Researcher: The target is a YbjN domain-containing protein from Bacillales, possibly just one domain of it, and the binder is a 70-residue helical minibinder.

Target sequence: MSNVERFKELLRQKEIYMNEGTNEDGSVFFRTEQKLKNGGSIGLVVAFSVEEHMVDVYGFDIAEITDPLKKESIHKLLNEINIDYRFNKFYMDNQGRISSSAALIFEDNFNPNVVFRLMVMALNTADEVYPKFMKVMWS

Starting binder sequence: MKESDAEKFRRLIKEVLKELGYSPEEQEEFLASIAKEPKRMEYLHYIIEKSKDPEEAIKKLKEVIEELRQ

A model of the two together, with the target as the first chain:
């Protein structure tokens, strides 16, 4: 059973739907859109490398910073968040969109529960930090 | 017409690049480059799937891709 198939089986057992897709090289990704408890939403993506030994967990578009005068304050906040949270990197694109990223490498002991746990941490961390971004944007 | 995720991605990205003035050769170079950047590639896929129709997808993709030109 491939690592992708093992992850799909875990999602089925947990009754969790994620939309499955494939890249041109045949690598597989899974996506779901989730609402954050404290406002906003997150595009959760689990992307497998083609050899299935590397897995990325992205949290896309957690927030959007529309005031260009706040971008420097947001960069400072991002640095503080990235110091405080061990498992996720937060970043802002030039359009002010805030996203998160995490990565895993598996040698020969793939465990889909580890990937799932990282997904849950991405969701929970995004939820926890969302108000911090909103506080800066409205200050 | 049954279009795969990869075929849709290629078609929409090339349409945006053409609108931005990329030659066919430059379009292929962009696609090859982005394939080596999983985060950016997956974000572009995310935009396409999240969009209600191709017109919305092209608009959002154009915004993001122009950002990469800087």
């Amino acid at each position: 059973m491939s690592n992708v198939e093992r992850f799909k089986e875990l999602l089925r057992q947990k009754e969790i739907y994620m939309n499955e897709g494939t890249n041109e090289d045949g690598s597989v990704f899974f996506r779901t859109e989730q609402k954050l408890k404290n406002g906003g939403s997150i595009g959760l993506v689990v992307a497998f490398s083609v050899e299935e030994h590397m897995v990325d967990v992205y949290g896309f578009d957690i927030a959007e910073i529309t005031d260009p005068l706040k971008k420097e304050s947001i960069h400072k906040l991002l640095n503080e968040i990235n110091i405080d949270y061990r498992f996720n990197k937060f970043y802002m694109d030039n359009q002010g969109r805030i996203s998160s990223s995490a990565a895993l490498i598996f040698e020969d002991n793939f465990n889909p529960n580890v990937v799932f746990r990282l997904m849950v941490m991405a969701l929970n961390t995004a939820d926890e930090v969302y108000p911090k971004f909103m506080k800066v944007m409205w200050s | 017409m049954k279009e795969s995720d990869a075929e849709k991605f290629r078609r929409l990205i090339k349409e945006v690049l053409k609108e931005l003035g990329y030659s066919p050769e430059e379009q292929e170079e962009f696609l090859a480059s982005i394939a080596k950047e999983p985060k950016r590639m997956e974000y572009l896929h995310y935009i396409i799937e999240k969009s209600k129709d191709p017109e919305e997808a092209i608009k959002k993709l154009k915004e993001v891709i122009e950002e990469l030109r800087q």

Where is the site?

Modeller: It lies mainly on the target's strands, where F29, Y58 and F60 sit among polar residues such as N23, R31 and E33. The binder lays helix 3 across them, with helix 1 near the target's E24 loop and helix 4 near its Q95 loop. All structures and binding effects here are computed, not measured.

Researcher: Each round substitutes binder residues in the parent sequence, meaning the best design so far. Is the K39→F variant predicted to bind worse than the starting design?

Modeller: Yes, worse. K39, in helix 3, lies against the target's Y58 and Y91 and makes a backbone hydrogen bond to Y58. The variant adopts a different pose, with F39 among target residues including I16, L44, F116 and L123. The exposed ring may favor that greasier patch, but the new arrangement is less favorable overall.

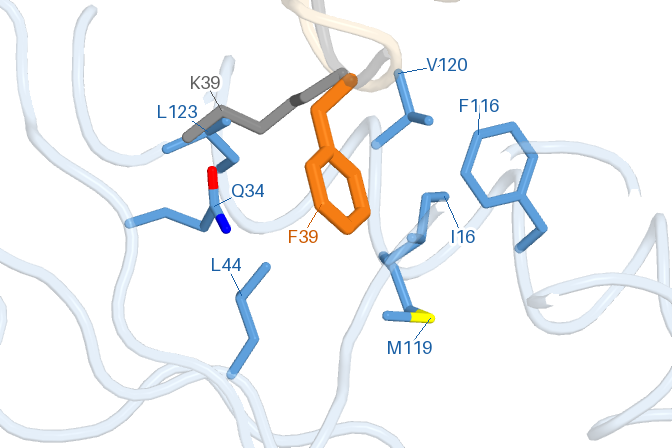
K39→F with the old binder laid onto the new pose, showing the old side chain in gray, the new one in orange and target residues including I16, L44, F116 and L123 in blue. Here and below, any dashes link polar atoms that lie close in one sampled model; the text counts only contacts that most of the models share.

Researcher: Quick check on D5→G/K39→E: gain, loss, or wash?

Modeller: A predicted wash, so the parent stays. In helix 1, G5 gives up D5's hydrogen bond to the target's T22 backbone. E39 keeps the lysine's contacts, touches F60 and hydrogen-bonds to Y91. Either both substitutions matter little or they offset each other.

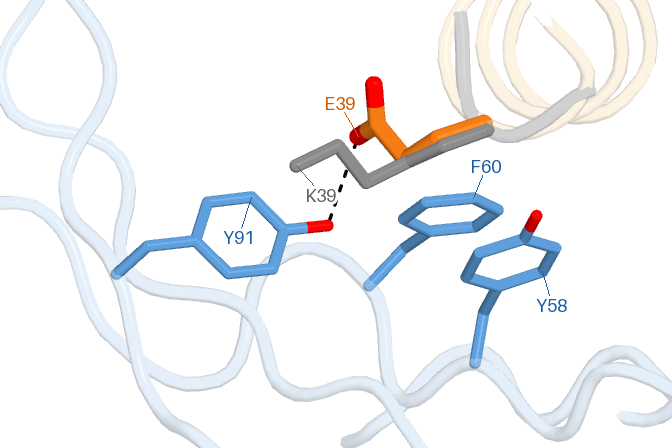
K39→E beside the target's Y58, F60 and Y91.

Researcher: Tell me whether Y46→L/E63→Y loses or gains affinity.

Modeller: It is predicted to lose a great deal. Y46, in helix 3, rests on the target's R31, G43, F60 and D61 and hydrogen-bonds to E33, while E63, in helix 4, forms a salt bridge with R97. The variant has no reliable placement on the target. Leucine lacks tyrosine's reach and hydroxyl, and tyrosine lacks glutamate's charge, so either could be responsible.

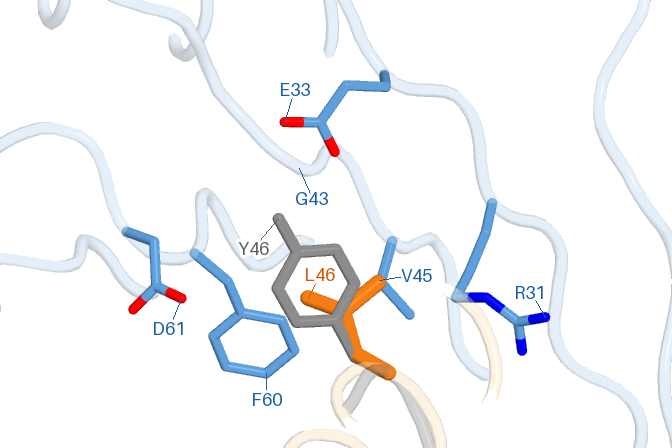
Y46→L laid onto the parent's pose, near the target's R31, E33, G43, V45, F60 and D61.

Researcher: Is it fair to say that E67→R outperforms the parent?

Modeller: No, predicted binding is on par. E67, in helix 4, sits near the target's like-charged D93 and hydrogen-bonds to the N94 backbone. R67 removes that repulsion, bonds to N94 through a backbone contact and touches Q95. The repulsion apparently costs little, and E67 stays.

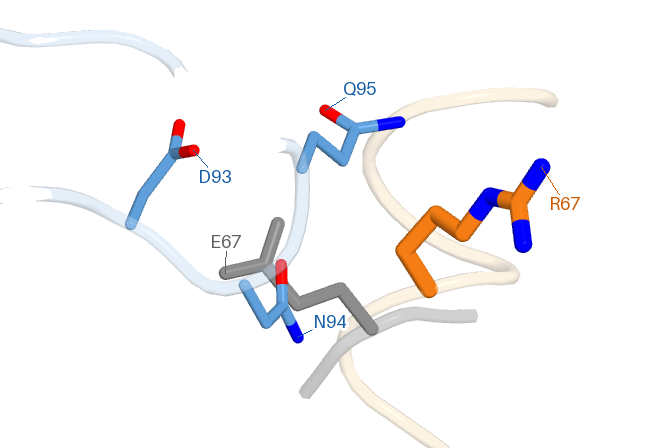
E67→R beside the target's D93, N94 and Q95.

Researcher: Say whether P38→I raises binding.

Modeller: It doesn't; predicted binding falls sharply. P38 only grazes the target's D56 and Y58, yet the variant finds no dependable pose. Those contacts don't explain the loss. Proline may help shape this end of helix 3.

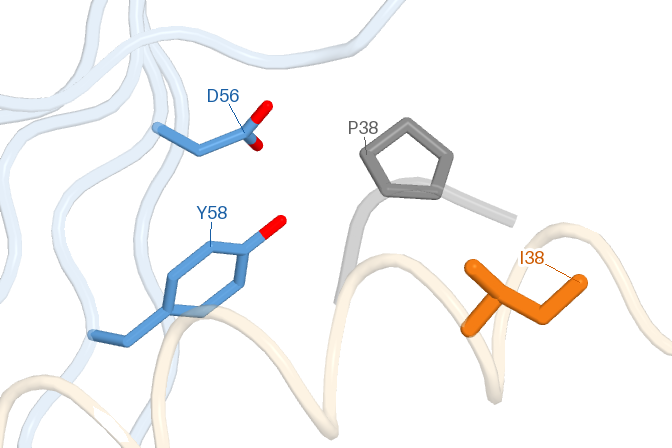
P38→I laid onto the parent's pose, near the target's D56 and Y58.

Researcher: How does R10→L alter the way the binder recognises the target?

Modeller: Predicted recognition worsens. R10, in helix 1, forms a salt bridge with the target's E24. Leucine still touches E24 but offers its carboxylate no charged partner, which probably accounts for the loss.

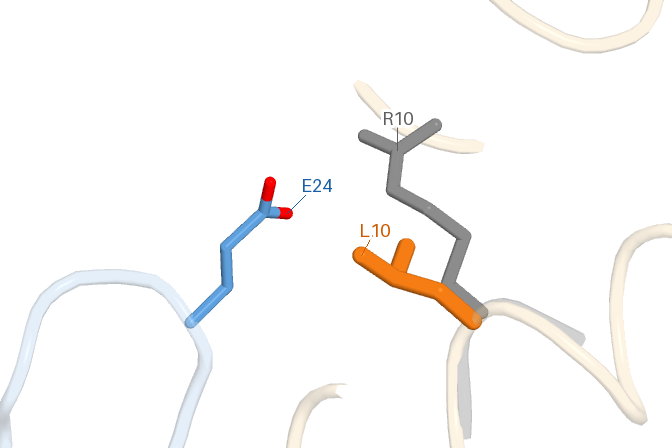
R10→L beside the target's E24.

Researcher: Is the E42→F variant worse at binding than the parent?

Modeller: No, it's predicted to be better. E42, in helix 3, hydrogen-bonds to the target's N23 but otherwise lies against F29, A47, Y58 and F60, a largely nonpolar setting for a charge. F42 gives up that bond, keeps the packing and also reaches V45, so the ring probably suits the hollow better.

Elsewhere, the binder's D5 gains a salt bridge with R31 and A6 meets N23, while K39 loses its backbone bond to Y58 and M41 leaves N23. E42→F is carried into the new parent sequence.

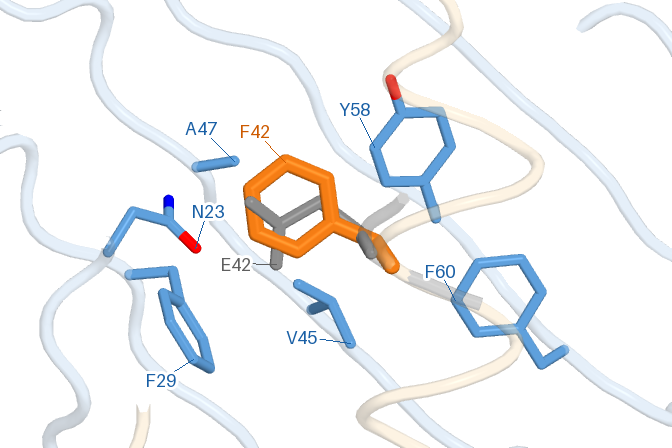
E42→F among the target's N23, F29, V45, A47, Y58 and F60.

Researcher: And P38→V/E63→H: gain, loss, or wash?

Modeller: A large predicted loss. In this parent, P38 just brushes the target's Y58 and E63 just brushes Q95, yet the variant cannot be placed with confidence. Replacing the proline was damaging by itself earlier, which makes it a suspect, but the two effects aren't separated here.

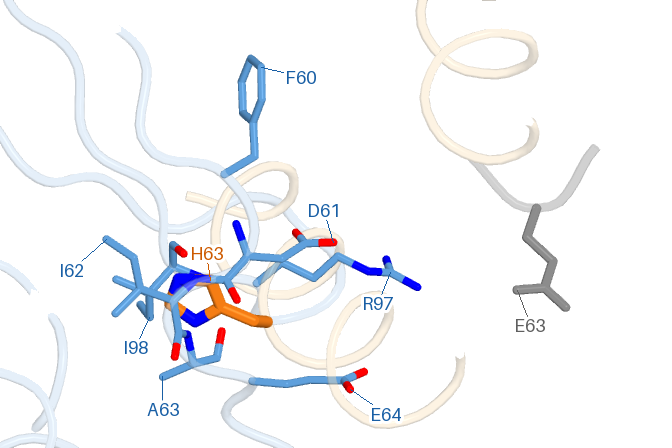
E63→H laid onto the parent's pose, near target residues including F60, D61, E64 and R97.

Researcher: Does E67→Q lose or gain affinity relative to the parent?

Modeller: Neither, in the prediction. E67 now hydrogen-bonds to the backbone of the target's N94 and Q95, still close to D93. Glutamine sheds the charge and those bonds, and simply leans on Q95. The changes may be minor or may cancel; the parent stays.

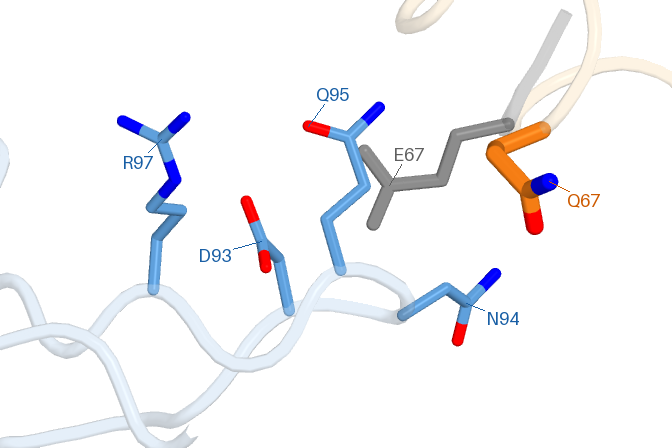
E67→Q beside the target's D93, N94, Q95 and R97.

Researcher: Would you say Y43→E/E49→K outperforms the parent?

Modeller: No, it is predicted to underperform by a wide margin. Both positions are in helix 3. Y43 lies on the target's F60 and hydrogen-bonds to D61 and R97, whereas E43 keeps only F60 and bonds to Y91 instead. K49 replaces E49's salt bridge to R31 with a like charge that hardly makes contact.

The binder's A6 and H45 also lose packing, despite new contacts at K39, M41 and E67. Either substitution could drive the loss.

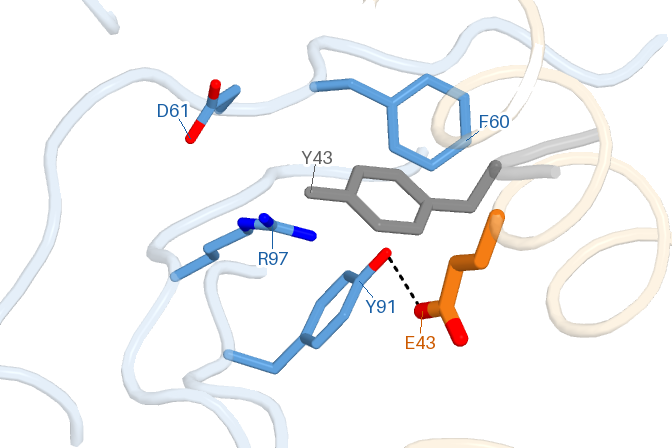
Y43→E near the target's F60, D61, Y91 and R97.

Researcher: Say whether A6→E/K39→E raises binding.

Modeller: It doesn't; the modelled binding is much weaker. A6, in helix 1, fits against the target's N23 and E24, and E6 puts a negative charge beside that glutamate. E39 keeps Y58 but loses Y91. The binder's H45 and Y46 also lose their hydrogen bonds to N23 and E33, though E49 gains contact with N19. Since K39→E was tolerated earlier, E6 is the likelier cause, but that involved a different parent and partner substitution.

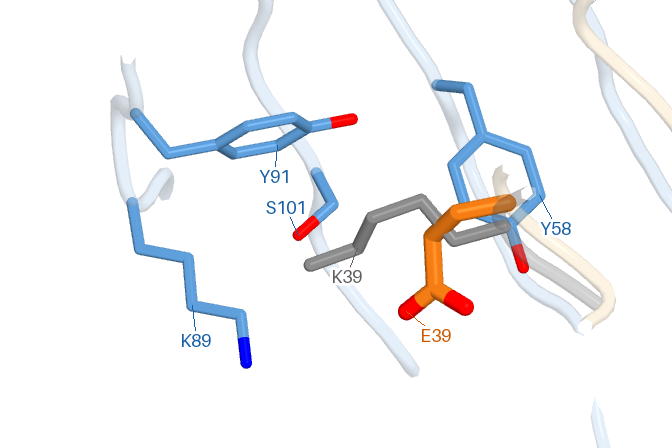
K39→E near the target's Y58, K89, Y91 and S101.

Researcher: What does E67→H do to recognition of the target?

Modeller: Predicted recognition is essentially unchanged. Histidine removes the like charge near the target's D93 and stays against Q95, with a backbone hydrogen bond to N94 but none to Q95. The charge again seems dispensable, and the parent is kept.

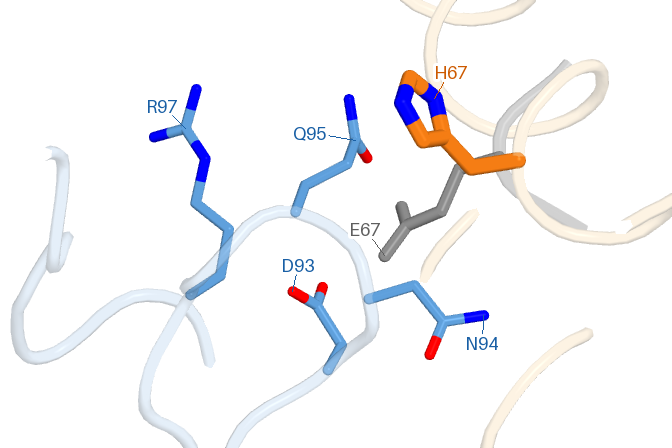
E67→H beside the target's D93, N94, Q95 and R97.

Researcher: Is the E67→L variant worse at binding than the parent?

Modeller: Yes, it's predicted to be worse. Leucine touches the target's Q95 but loses both hydrogen bonds to the loop. Glutamine lost them too without penalty, so the contacts don't explain the difference. A greasy side chain may sit poorly against this polar loop.

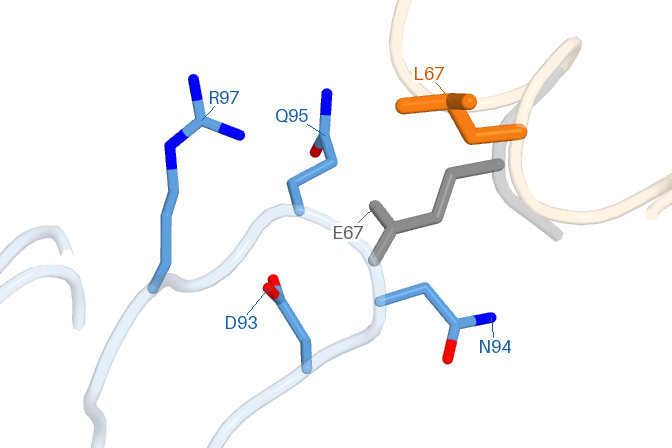
E67→L beside the target's D93, N94, Q95 and R97.

Researcher: Quick check on A6→E/F42→H: gain, loss, or wash?

Modeller: A predicted loss. E6 again crowds the target's E24 with a like charge. H42 keeps contact with F29, A47, Y58 and F60, but the smaller, more polar ring no longer reaches V45. The binder's K39 and M41 regain their earlier contacts with Y58 and N23. Both substitutions plausibly cost something, though neither is isolated.

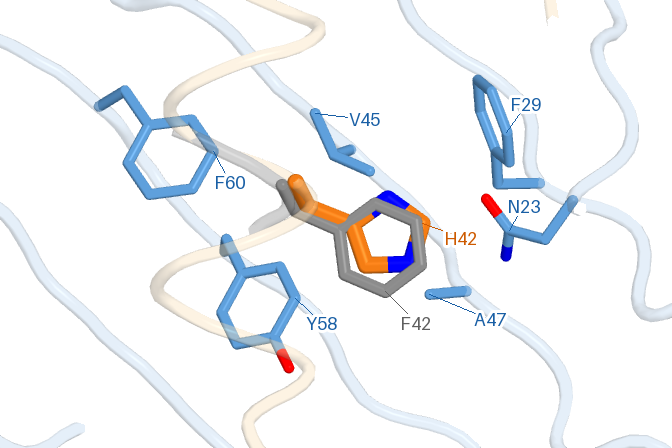
F42→H among the target's N23, F29, V45, A47, Y58 and F60.

Researcher: Tell me whether R10→Y/E67→T loses or gains affinity.

Modeller: It loses predicted affinity. Y10 touches and hydrogen-bonds to the target's E24, but cannot form arginine's salt bridge. T67 keeps only the packing against Q95, and the binder's D5 loses its salt bridge to R31. The result fits a preference for positive charge at position 10, although threonine may contribute.

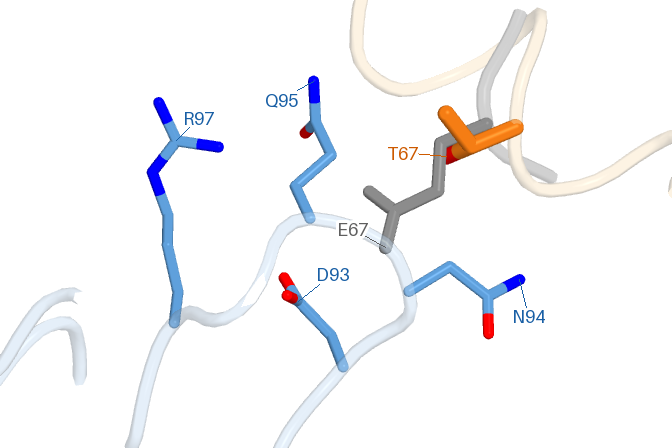
E67→T beside the target's D93, N94, Q95 and R97.

Researcher: Is it fair to say that E67→G outperforms the parent?

Modeller: No, the two are predicted to be on par. Glycine loses the packing against the target's Q95 and makes only a backbone hydrogen bond with N94. Removing the side chain has so little effect that it probably contributes little overall. The parent stays.

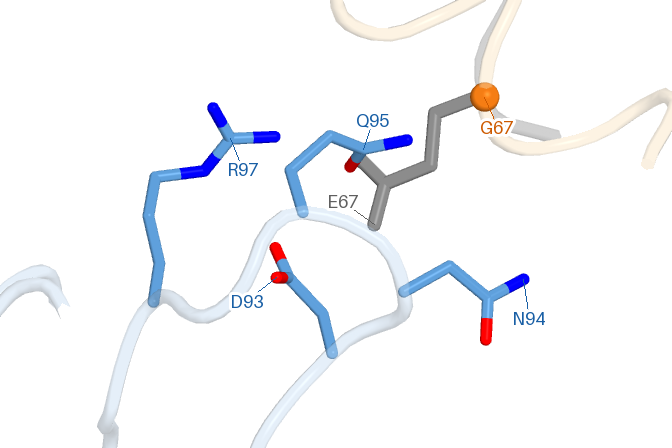
E67→G beside the target's D93, N94, Q95 and R97.

Researcher: Say whether Y46→A raises binding.

Modeller: It doesn't; it greatly lowers predicted binding. Y46 covers the target's G43, F60 and D61 and hydrogen-bonds to E33. With alanine, no credible pose emerges. This single substitution suggests that the tyrosine is an anchor, its ring using the space over the glycine while its hydroxyl reaches the acid.

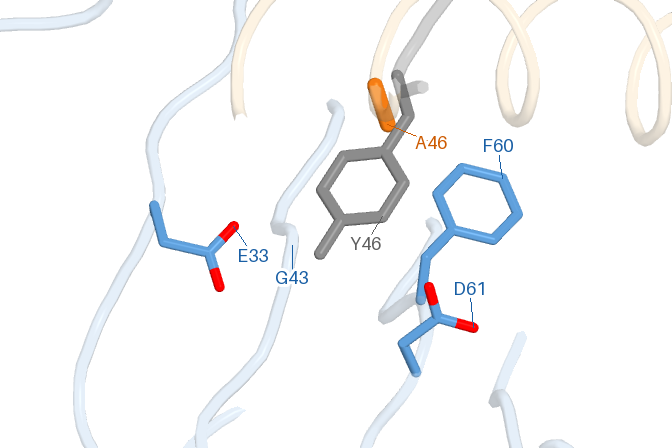
Y46→A laid onto the parent's pose, near the target's E33, G43, F60 and D61.

Researcher: How does D5→T/E49→Y alter the way the binder recognises the target?

Modeller: Predicted recognition improves greatly. Both old side chains form salt bridges with the target's R31, and both bridges go. T5 stays against G21 and hydrogen-bonds to the T22 backbone, while Y49 spreads across N19, R31 and T32. The binder's A6 gains a backbone-to-backbone hydrogen bond with T22, and H45 gains a backbone hydrogen bond with R31.

A closer fit to the strands probably outweighs the exposed charge pairs, though the credit can't be divided between the substitutions. Both are carried forward.

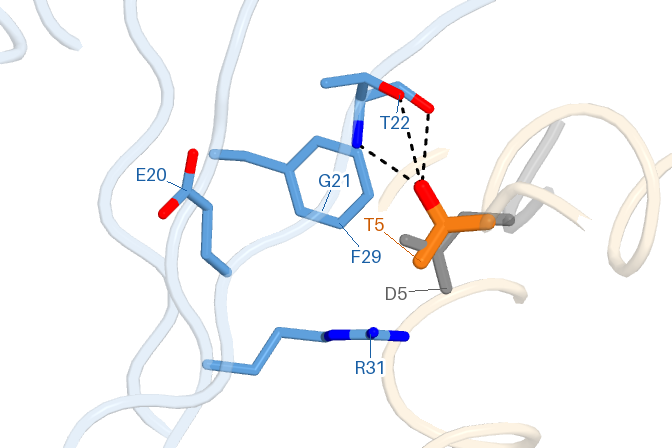
D5→T near the target's E20, G21, T22, F29 and R31.

Researcher: Which design is best overall?

Modeller: The one carrying D5→T/E42→F/E49→Y. It is predicted to bind far better than the starting design, with a confidently modelled interface.

Final binder sequence: MKESTAEKFRRLIKEVLKELGYSPEEQEEFLASIAKEPKRMFYLHYIIYKSKDPEEAIKKLKEVIEELRQ

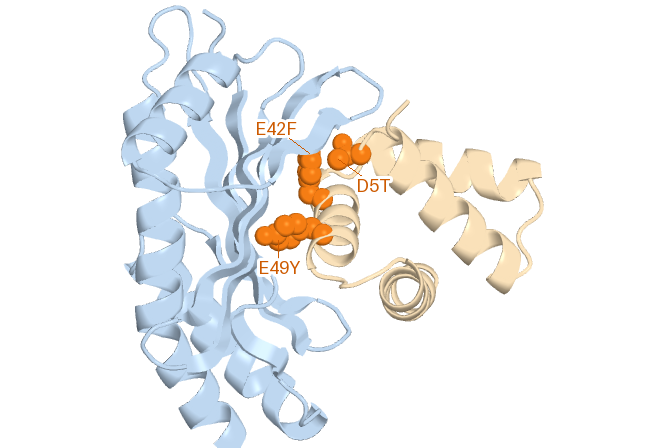
The whole final complex, with the target in pale blue, the binder in pale orange and the side chains that differ from the start as orange spheres.

Researcher: What does this target want from a binder?

Modeller: The predictions favor an aromatic face on helix 3. That means phenylalanine at binder position 42, in the hollow formed by the target's F29, V45, A47, Y58 and F60, and tyrosine at 46, covering G43 and bonding to E33. Y43 adds packing on F60 and bonds to D61 and R97, while H45 engages N23, F29 and R31, though neither is tested alone.

They also favor Y49 across the target's N19, R31 and T32 together with T5 against G21 and T22. On helix 1, they support arginine at 10 to pair with E24 and, less certainly, a small uncharged residue at 6.

They argue against replacing P38 despite its slight contact, shrinking Y46, or putting phenylalanine at 39. Acids at 6 or 43 and lysine at 49 are suspect, but appear only in paired substitutions, as do the changes at 63. Position 67 accepts glutamate, arginine, glutamine, histidine or glycine with little predicted difference, while leucine there is best avoided.